Questions and answers on a designed binder for an RNA 2',3'-cyclic phosphodiesterase

How does a small protein hold a surface that is greasy in one place and polar in the next? That is the problem this site poses. The target, RNA 2',3'-cyclic phosphodiesterase from Alteromonadaceae, offers a helix end, a loop rich in proline and aromatic residues, and a second loop where prolines sit beside serines. Oily side chains can cover the greasy parts, but exposed backbone and histidines also call for hydrogen-bonding partners. Every structure and every outcome below is computed; nothing here has been measured.

Target sequence: MMRYFLGFDLSAKDKLAIEHWRSISLPHFERSIPAKNFHVTSVFLGQVTTTQLDLLTQSIEHCHENFKPFELHLDQYGYWSKPKILWLGCSGNIQAATQIHGRLKELSQQAGIVVSTKPYVPHVSIVRKAPNDPPSSLIAADFKVNFDQLHLFESVSGKSGVQYPIRQSWRLNPFARPQPGKR

Starting minibinder sequence: MDLEKIMSKKGLKFANEILKESKEAITKYKRGELPFLRDKNGKPLLSDELIIKIFELKMRWIAKQDKKLTKEQIDEVVNYYVEEFKKFLKKLN

In silico complex, binder last:
Amino acid sequence: MMRYFLGFDLSAKDKLAIEHWRSISLPHFERSIPAKNFHVTSVFLGQVTTTQLDLLTQSIEHCHENFKPFELHLDQYGYWSKPKILWLGCSGNIQAATQIHGRLKELSQQAGIVVSTKPYVPHVSIVRKAPNDPPSSLIAADFKVNFDQLHLFESVSGKSGVQYPIRQSWRLNPFARPQPGKR
Amino acid sequence: MDLEKIMSKKGLKFANEILKESKEAITKYKRGELPFLRDKNGKPLLSDELIIKIFELKMRWIAKQDKKLTKEQIDEVVNYYVEEFKKFLKKLN
């Protein structure tokens, strides 16, 4: 069984900008995440069967046009001490990412996939296995990144490190209809 | 100042690597090879004062990782590397 996640890719320009910010603002870390691997995870799927994946991707095929393109303002530089990850995140406006996460989580559960119950925090990981008490940065993170495609990523271990090939993509719909509401 | 008598071998190696990498990053930034924080004409927005302060923070963080250094020795190590970095910046201008 292979490991998968649903998420969003950054443009090459945005990846380079974040990498440059890191190179000036922070000391070099041995486990710095390569810029090509920067992404925003929506739902981690882990190891799933072919049947589970087929059910999930079929469900997404029927509803992805209900998701609007969205922007994240990556304006926080933070550290999670337990997984030892340095990351860029958002101080505000994550509603679009959270709504898509919630819907994809439901579809994943309906396909029989066990998904995390922890609160969703959209972020870009920039360093793994960070040392304890990592340095602060004098230059504020300030990246506005836009997403118009949902991707199914596979996590593949190779001799040159982890890679995240995209296995399937779905366009988000700028004209997505609002859900039927109360009158 | 004899940094070899103050710092561990590992700490000294790491500090020298950070100095080298900081020189390389700032050189690329000033040449326009790192488009981060530039004005509409492509000129760097980071002042030399801010660049020096960022480097000082990096070096202070590294010196603090060496558990044997006193507070005064940390200041001495940081000042040594900051002065070397300032000399480098003057040559770039």
């Amino acid at each position: 069984m292979m490991r998968y996640f649903l998420g969003f890719d950054l443009s090459a320009k945005d990846k380079l900008a974040i990498e440059h910010w890191r190179s000036i603002s922070l000391p070099h870390f041995e486990r710095s995440i390569p810029a090509k691997n920067f992404h925003v995870t929506s739902v981690f799927l882990g190891q799933v069967t072919t049947t589970q994946l087929d059910l999930l991707t079929q469900s997404i095929e029927h509803c992805h046009e209900n998701f609007k393109p969205f922007e994240l303002h990556l304006d926080q530089y933070g550290y999670w001490s337990k997984p030892k990850i340095l990351w860029l995140g958002c101080s505000g406006n994550i509603q679009a990412a959270t709504q898509i996460h919630g819907r994809l989580k439901e579809l994943s559960q309906q396909a029989g996939i066990v998904v995390s119950t922890k609160p969703y925090v959209p972020h870009v990981s920039i360093v793994r296995k960070a040392p304890n008490d990592p340095p602060s940065s004098l230059i504020a993170a300030d990246f506005k990144v836009n997403f118009d495609q949902l991707h199914l990523f596979e996590s593949v271990s190779g001799k040159s490190g982890v890679q995240y090939p995209i296995r399937q993509s779905w366009r988000l719909n700028p004209f997505a209809r609002p859900q039927p509401g109360k009158r | 100042m004899d940094l070899e008598k103050i710092m561990s071998k590992k700490g000294l190696k790491f500090a020298n690597e950070i100095l080298k990498e900081s020189k390389e990053a700032i050189t690329k930034y000033k040449r326009g090879e790192l488009p981060f924080l530039r004005d509409k004409n492509g000129k760097p927005l980071l002042s030399d004062e801010l660049i020096i302060k960022i480097f000082e923070l990096k070096m202070r963080w590294i010196a603090k990782q060496d558990k044997k250094l006193t507070k005064e020795q940390i200041d001495e190590v940081v000042n040594y590397y900051v002065e070397e970095f300032k000399k480098f910046l003057k040559k770039l201008n």

The binder's helix 1 lies near the target's Pro27 and His28. Its loop, residues 34 to 46, faces the target's His20, Trp21 and Ile139. Its helix 2 runs from the target's Leu138 past Ile24 to the prolines at 131, 134 and 135. Each design below is compared with the working design, the best one so far, which at first is the starting sequence.

1. I'm tempted to drop F14Y/L34Y/K53L/K58Y from the panel. Would that mean missing a better binder?
Prediction: No, drop it; binding is expected to fall far below the working design, which stays as it is. Before the swaps, Phe14 has only slight contact with the target's His28, Leu34 rests on His20, and Lys53 lies against Leu138. The Lys58 side chain hydrogen-bonds to the backbone of the target's Ser23 and Ile24 and covers Leu26 and Pro27. With all four changed, the model settles on no reliable pose. The swaps come together, so none can be singled out.

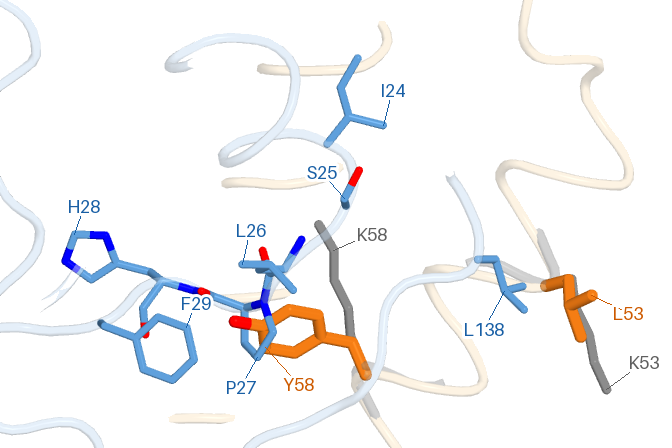
Close-up of K58Y and K53L, laid onto the earlier pose, with the old side chains gray, the new ones orange, and target residues including Ile24, Pro27 and Leu138 blue. Here and below, any dashes link polar atoms that lie close in one sampled model; the description keeps to bonds found in a majority of the models.

2. Rate I18Q: helps, hurts, or neutral?
Prediction: Helps. This design is modelled as the better binder, and Gln18 is carried forward. Ile18, on helix 1, touches the target's Pro27 and His28. Gln18 keeps both contacts, and its side chain adds a hydrogen bond to the backbone of His28. A likely reason is that a polar side chain can satisfy exposed backbone where an oily one cannot. Nearby, Glu21 also gains a hydrogen bond to His28.

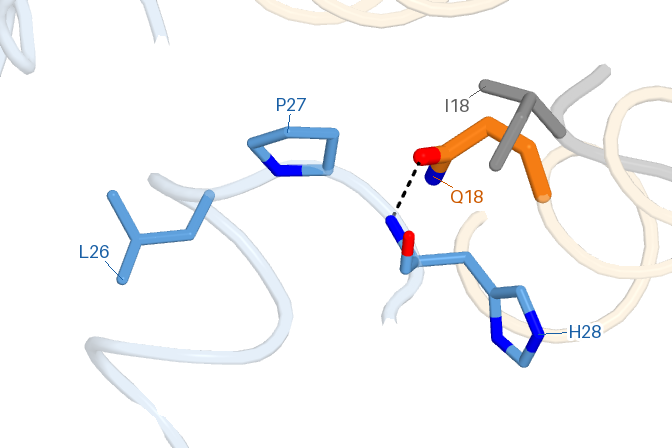
Close-up of I18Q beside the target's Leu26, Pro27 and His28.

3. Would the K58R variant bind the target weaker than the working design, or stronger?
Prediction: Weaker, most likely, and by a wide margin; Lys58 stays. The contacts do not explain this. On helix 2, Arg58 still hydrogen-bonds to the backbone of the target's Ser23 and Ile24, still covers Leu26 and Pro27, and even adds contact with Ile24 and Ser25. Both side chains are positively charged, though arginine is bulkier. The only listed loss is a hydrogen bond from the binder's Gln65 to the target's Asn132.

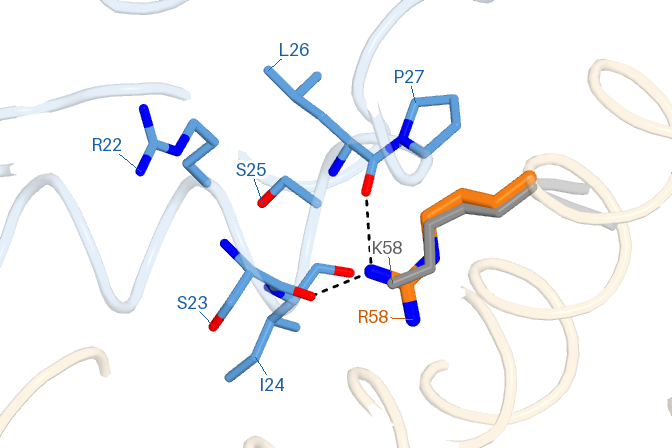
Close-up of K58R near the target's Ser23, Ile24, Leu26 and Pro27.

4. Real talk, is L37W/I54W/L57Y/W61R bad news for binding?
Prediction: Yes, binding is expected to suffer badly, and the working design is unchanged. Leu37, in the loop, touches the target's Ile139; Ile54 and Leu57, on helix 2, lie against Leu138. Trp61, farther along that helix, covers Pro27, Phe29 and the prolines at 131, 134 and 135. After the swaps no dependable pose emerges. Trading an aromatic ring for a charged chain among prolines may contribute, but four swaps at once leave the cause open.

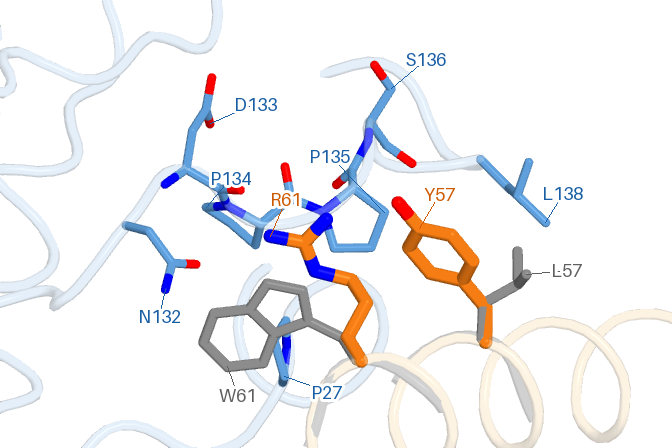
Close-up of W61R and L57Y, laid onto the earlier pose, near the target's Pro27, Pro134, Pro135 and Leu138.

5. Determine whether the K58H variant retains, exceeds, or falls short of the binding of the working design.
Prediction: Retains it, roughly; with no gain expected, Lys58 stays. The His58 side chain gives up the hydrogen bonds to the backbone of the target's Ser23 and Ile24 but makes one to the backbone of Ser25, and it still covers Leu26 and Pro27. The inference is that another polar side chain can do a similar job here. Leu34 and Leu37 also pick up contact with the target's Ile24, while a few contacts elsewhere disappear.

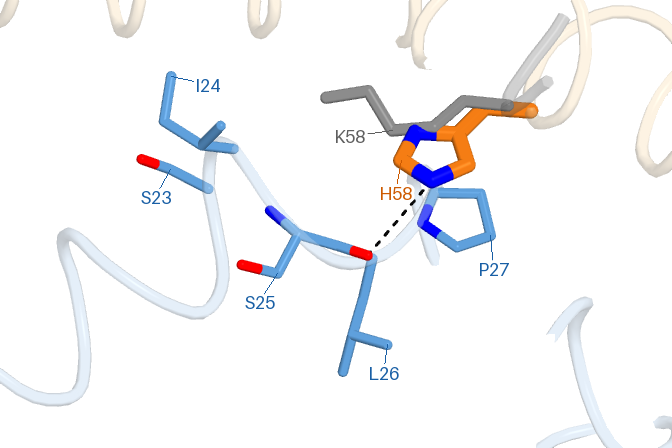
Close-up of K58H near the target's Ser23, Ile24, Ser25 and Pro27.

6. Is E21D something I'd regret ordering, binding-wise?
Prediction: Not really; binding is modelled as about the same, and Glu21 remains in the working design. On helix 1, Glu21 both hydrogen-bonds to the target's His28 and lies against it. Asp21, one carbon shorter, keeps the hydrogen bond but loses the closer contact. The shared negative charge and the surviving bond plausibly account for the even result.

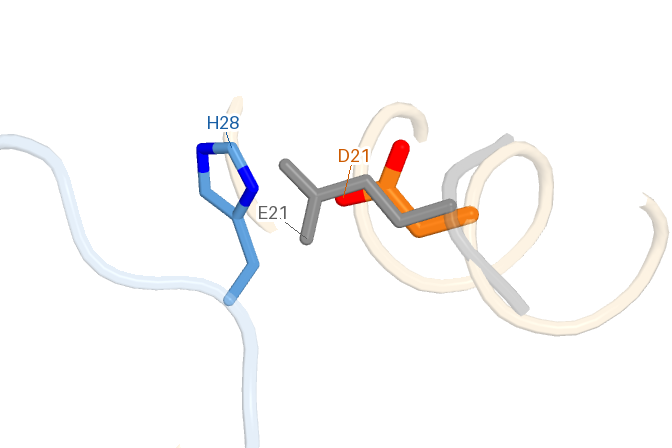
Close-up of E21D beside the target's His28.

7. I'm tempted to drop W61F from the panel. Would that mean missing a better binder?
Prediction: No, it is expected to bind about the same, so Trp61 stays. Phe61 still covers the target's Pro27, Phe29, Pro131, Pro134 and Pro135. What goes is the contact and hydrogen bond to Asn132, which phenylalanine's plain ring cannot make. The likely reading is that an aromatic face against the prolines matters more than the bond to Asn132.

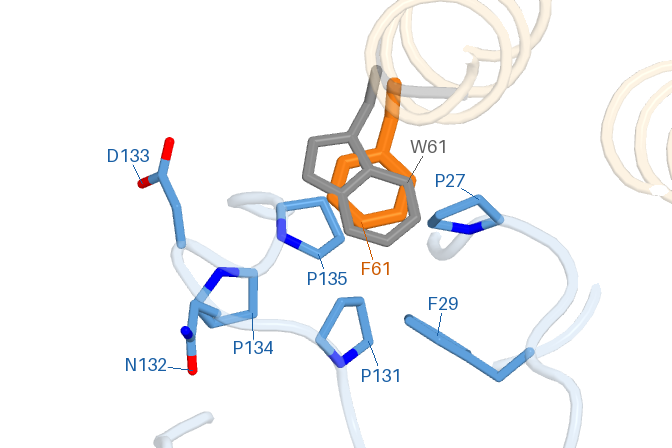
Close-up of W61F among the target's Pro27, Phe29, Asn132, Pro134 and Pro135.

8. Rate F36H: helps, hurts, or neutral?
Prediction: Neutral. Binding is modelled as roughly equal, and Phe36 is retained. In the binder's loop, Phe36 rests on the target's His20 and Trp21, whereas His36 rests on Ala17 instead. Both side chains are aromatic, which may be why the loop tolerates the trade, although the contacts do shift.

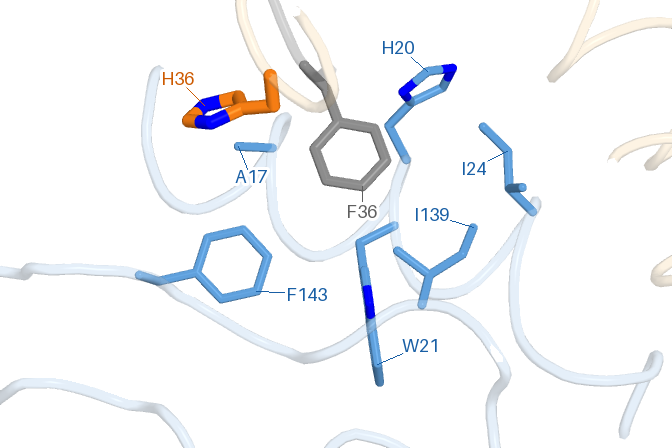
Close-up of F36H near the target's Ala17, His20 and Trp21.

9. Would the Q18M/L34F/L37F/W61M variant bind the target weaker than the working design, or stronger?
Prediction: Weaker, most likely, by a large margin, so none of the four swaps is kept. Beforehand, Gln18 hydrogen-bonds to the backbone of the target's His28, Leu34 touches Leu16 and His20, Leu37 touches Ile139, and Trp61 spans the prolines. Afterward the model cannot place the binder with confidence. Two polar or aromatic partners give way to methionine, which may hurt, but the bundle hides each swap's share.

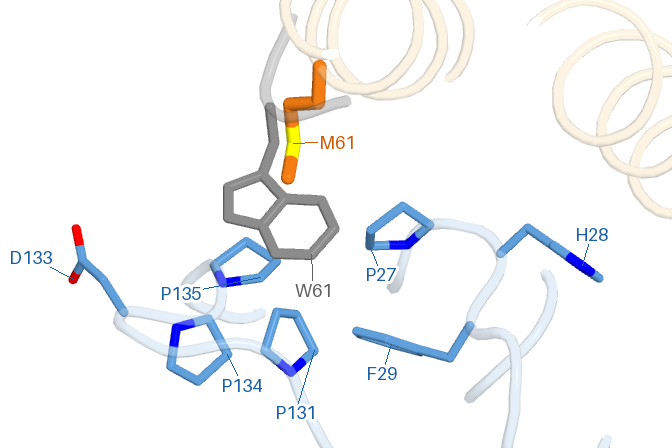
Close-up of W61M near the target's Pro27, Phe29, Pro134 and Pro135.

10. Real talk, is W61L bad news for binding?
Prediction: Yes, binding is expected to drop a long way, and Trp61 stays. Of the broad patch that Trp61 covers on the target, Leu61 keeps only Pro135. Contacts with Pro27, Phe29, Pro131, Asn132 and Pro134 all go. Leucine is oily too, so greasiness alone seems not to be enough; the likely shortfall is the wide, flat aromatic ring.

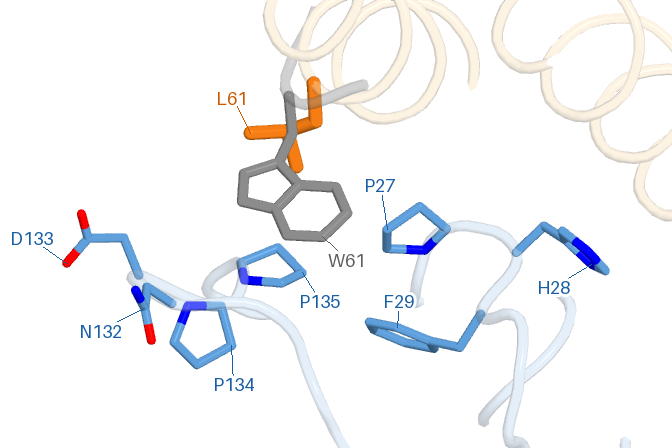
Close-up of W61L near the target's Pro27, Phe29, Pro134 and Pro135.

11. Determine whether the Q18F variant retains, exceeds, or falls short of the binding of the working design.
Prediction: Falls short of it, by a large margin; Gln18 stays. Gln18 touches the target's Pro27 and His28 and hydrogen-bonds to the His28 backbone. With Phe18, no trustworthy pose comes back. Phenylalanine's side chain cannot make that hydrogen bond, and its bulky ring may fit poorly here, since the smaller, equally oily Ile18 did give a pose.

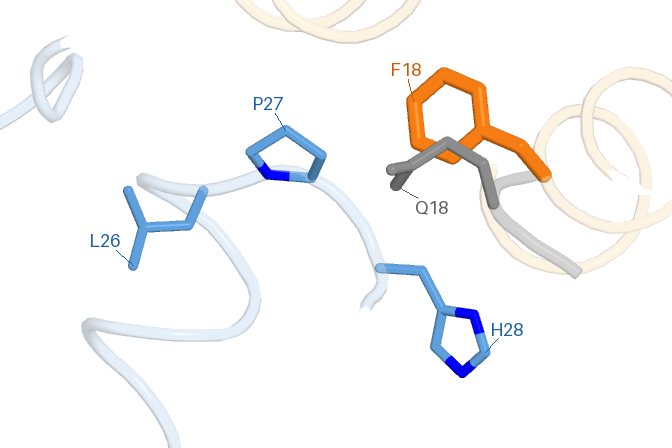
Close-up of Q18F beside the target's Leu26, Pro27 and His28.

12. Is E17G/Q18N/A25K/I54T something I'd regret ordering, binding-wise?
Prediction: Probably; binding is expected to get much worse, and the working design stands. Glu17 and Gln18 meet the target's His28, and Ile54 meets Leu138 and Ile139. Ala25, on helix 1, sits against Ser23, and its backbone hydrogen-bonds to His20. The swapped version yields no convincing pose. A long charged lysine in place of small Ala25 could crowd the site, but the four swaps cannot be separated.

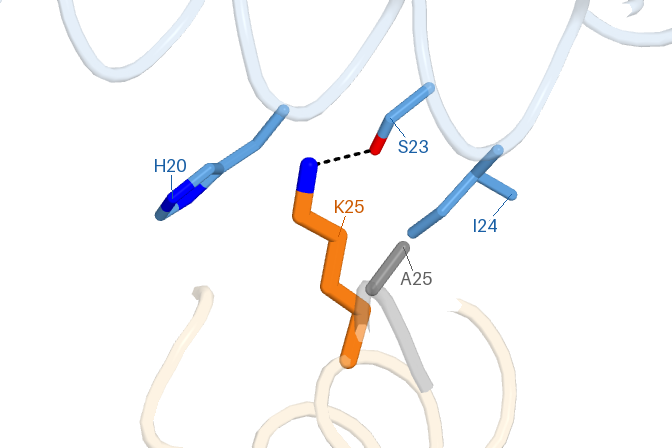
Close-up of A25K near the target's His20, Ser23 and Ile24.

13. I'm tempted to drop Q18P from the panel. Would that mean missing a better binder?
Prediction: No, drop it; binding is modelled as worse, and Gln18 stays. Pro18 keeps only a faint contact with the target's His28, losing Pro27 and the hydrogen bond to the His28 backbone. Proline's side chain has no polar group to replace that bond, a likely part of the loss. Glu17 also loses His28, and Trp61 loses Asn132.

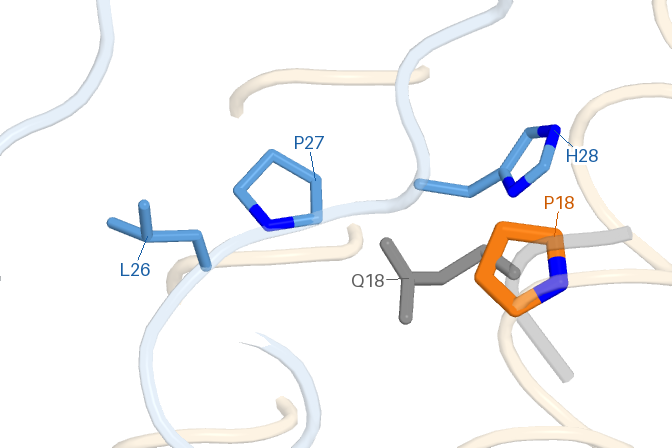
Close-up of Q18P beside the target's Leu26, Pro27 and His28.

14. Rate Q18L/E21Q/I54V/W61F: helps, hurts, or neutral?
Prediction: Hurts, and heavily; nothing is carried forward. Gln18 and Glu21 both hydrogen-bond to the target's His28, Ile54 covers Leu138 and Ile139, and Trp61 covers the prolines. With all four altered, the model loses any clear pose. W61F alone was predicted to be neutral, so it is unlikely to explain the fall by itself. Which of the others matters, alone or in combination, remains open.

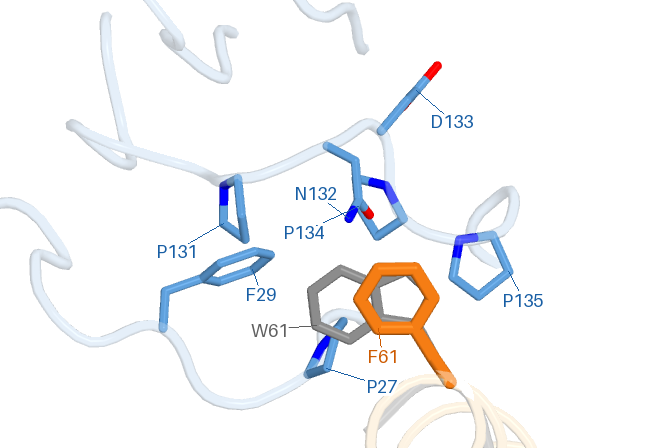
Close-up of W61F, laid onto the earlier pose, near the target's Pro27, Phe29, Pro134 and Pro135.

15. Would the L57Q variant bind the target weaker than the working design, or stronger?
Prediction: Stronger, most likely, and Gln57 joins the working design. On helix 2, Leu57 touches only the target's Leu138. Gln57 keeps that contact and adds hydrogen bonds to Ser136, to both its backbone and its side chain. The inference is that a polar side chain suits a serine-bearing loop better than a purely oily one. This comes despite the loss of Trp61's contacts with Asn132.

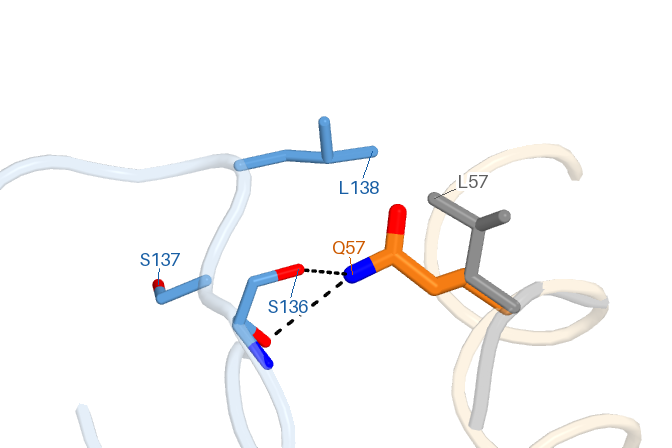
Close-up of L57Q near the target's Ser136, Ser137 and Leu138.

16. Real talk, is E17K/L34M/F36H/I62F bad news for binding?
Prediction: No, good news: binding is expected to rise, and all four swaps are carried forward. Lys17 still touches the target's His28, as Glu17 did. Met34 keeps His20 and adds Ile24. His36 keeps Ala17 and His20 and adds Trp21. Phe62, by contrast, loses Ile62's contact with Pro27. F36H was predicted to be neutral alone in an earlier working design, so the gain may lie elsewhere or in the combination; the swaps are not separated.

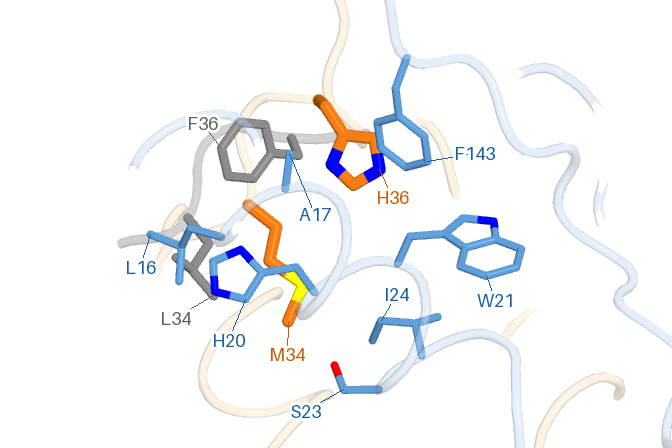
Close-up of F36H and L34M near the target's Ala17, His20, Trp21 and Ile24.

The last design is the overall best, predicted to bind far better than the starting one. It carries E17K/I18Q/L34M/F36H/L57Q/I62F.

Final binder sequence: MDLEKIMSKKGLKFANKQLKESKEAITKYKRGEMPHLRDKNGKPLLSDELIIKIFEQKMRWFAKQDKKLTKEQIDEVVNYYVEEFKKFLKKLN

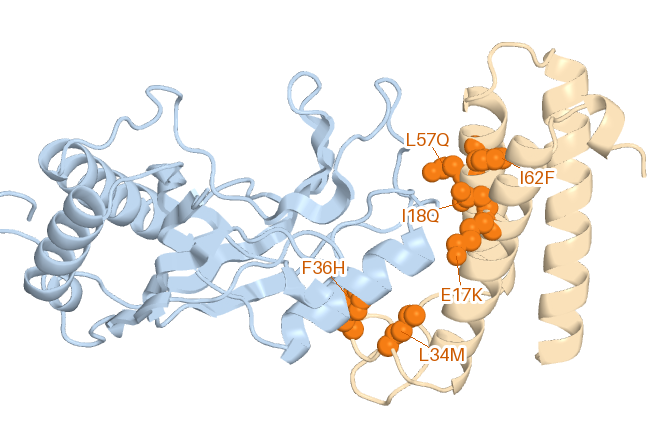
The whole final complex, with the target pale blue, the binder pale orange, and the side chains that differ from the start shown as orange spheres.

What does this target want from a binder? The predictions favor a mix of oily cover and well-placed polar groups. At position 61, they favor a broad aromatic side chain against the target's Pro27, Phe29 and prolines 131, 134 and 135: tryptophan and phenylalanine come out alike, while leucine falls far behind. At 18, they favor glutamine, which reaches the backbone of His28; isoleucine and proline look weaker, and phenylalanine much weaker. At 57, glutamine is preferred to leucine because it probably serves both Ser136 and Leu138.

Position 58 suits lysine or histidine, each hydrogen-bonding to backbone between Ser23 and Ser25. Arginine is best avoided there, though the contacts do not say why. An acid at 21, whether glutamate or aspartate, works against His28, and position 36 accepts phenylalanine or histidine. Lys17 and Met34 belong to the best design, but their separate value is unknown. Keeping Ile54 over Leu138 and Ile139, and a small Ala25 near Ser23, is the cautious choice, since changes there appear only in bundles that failed in the model.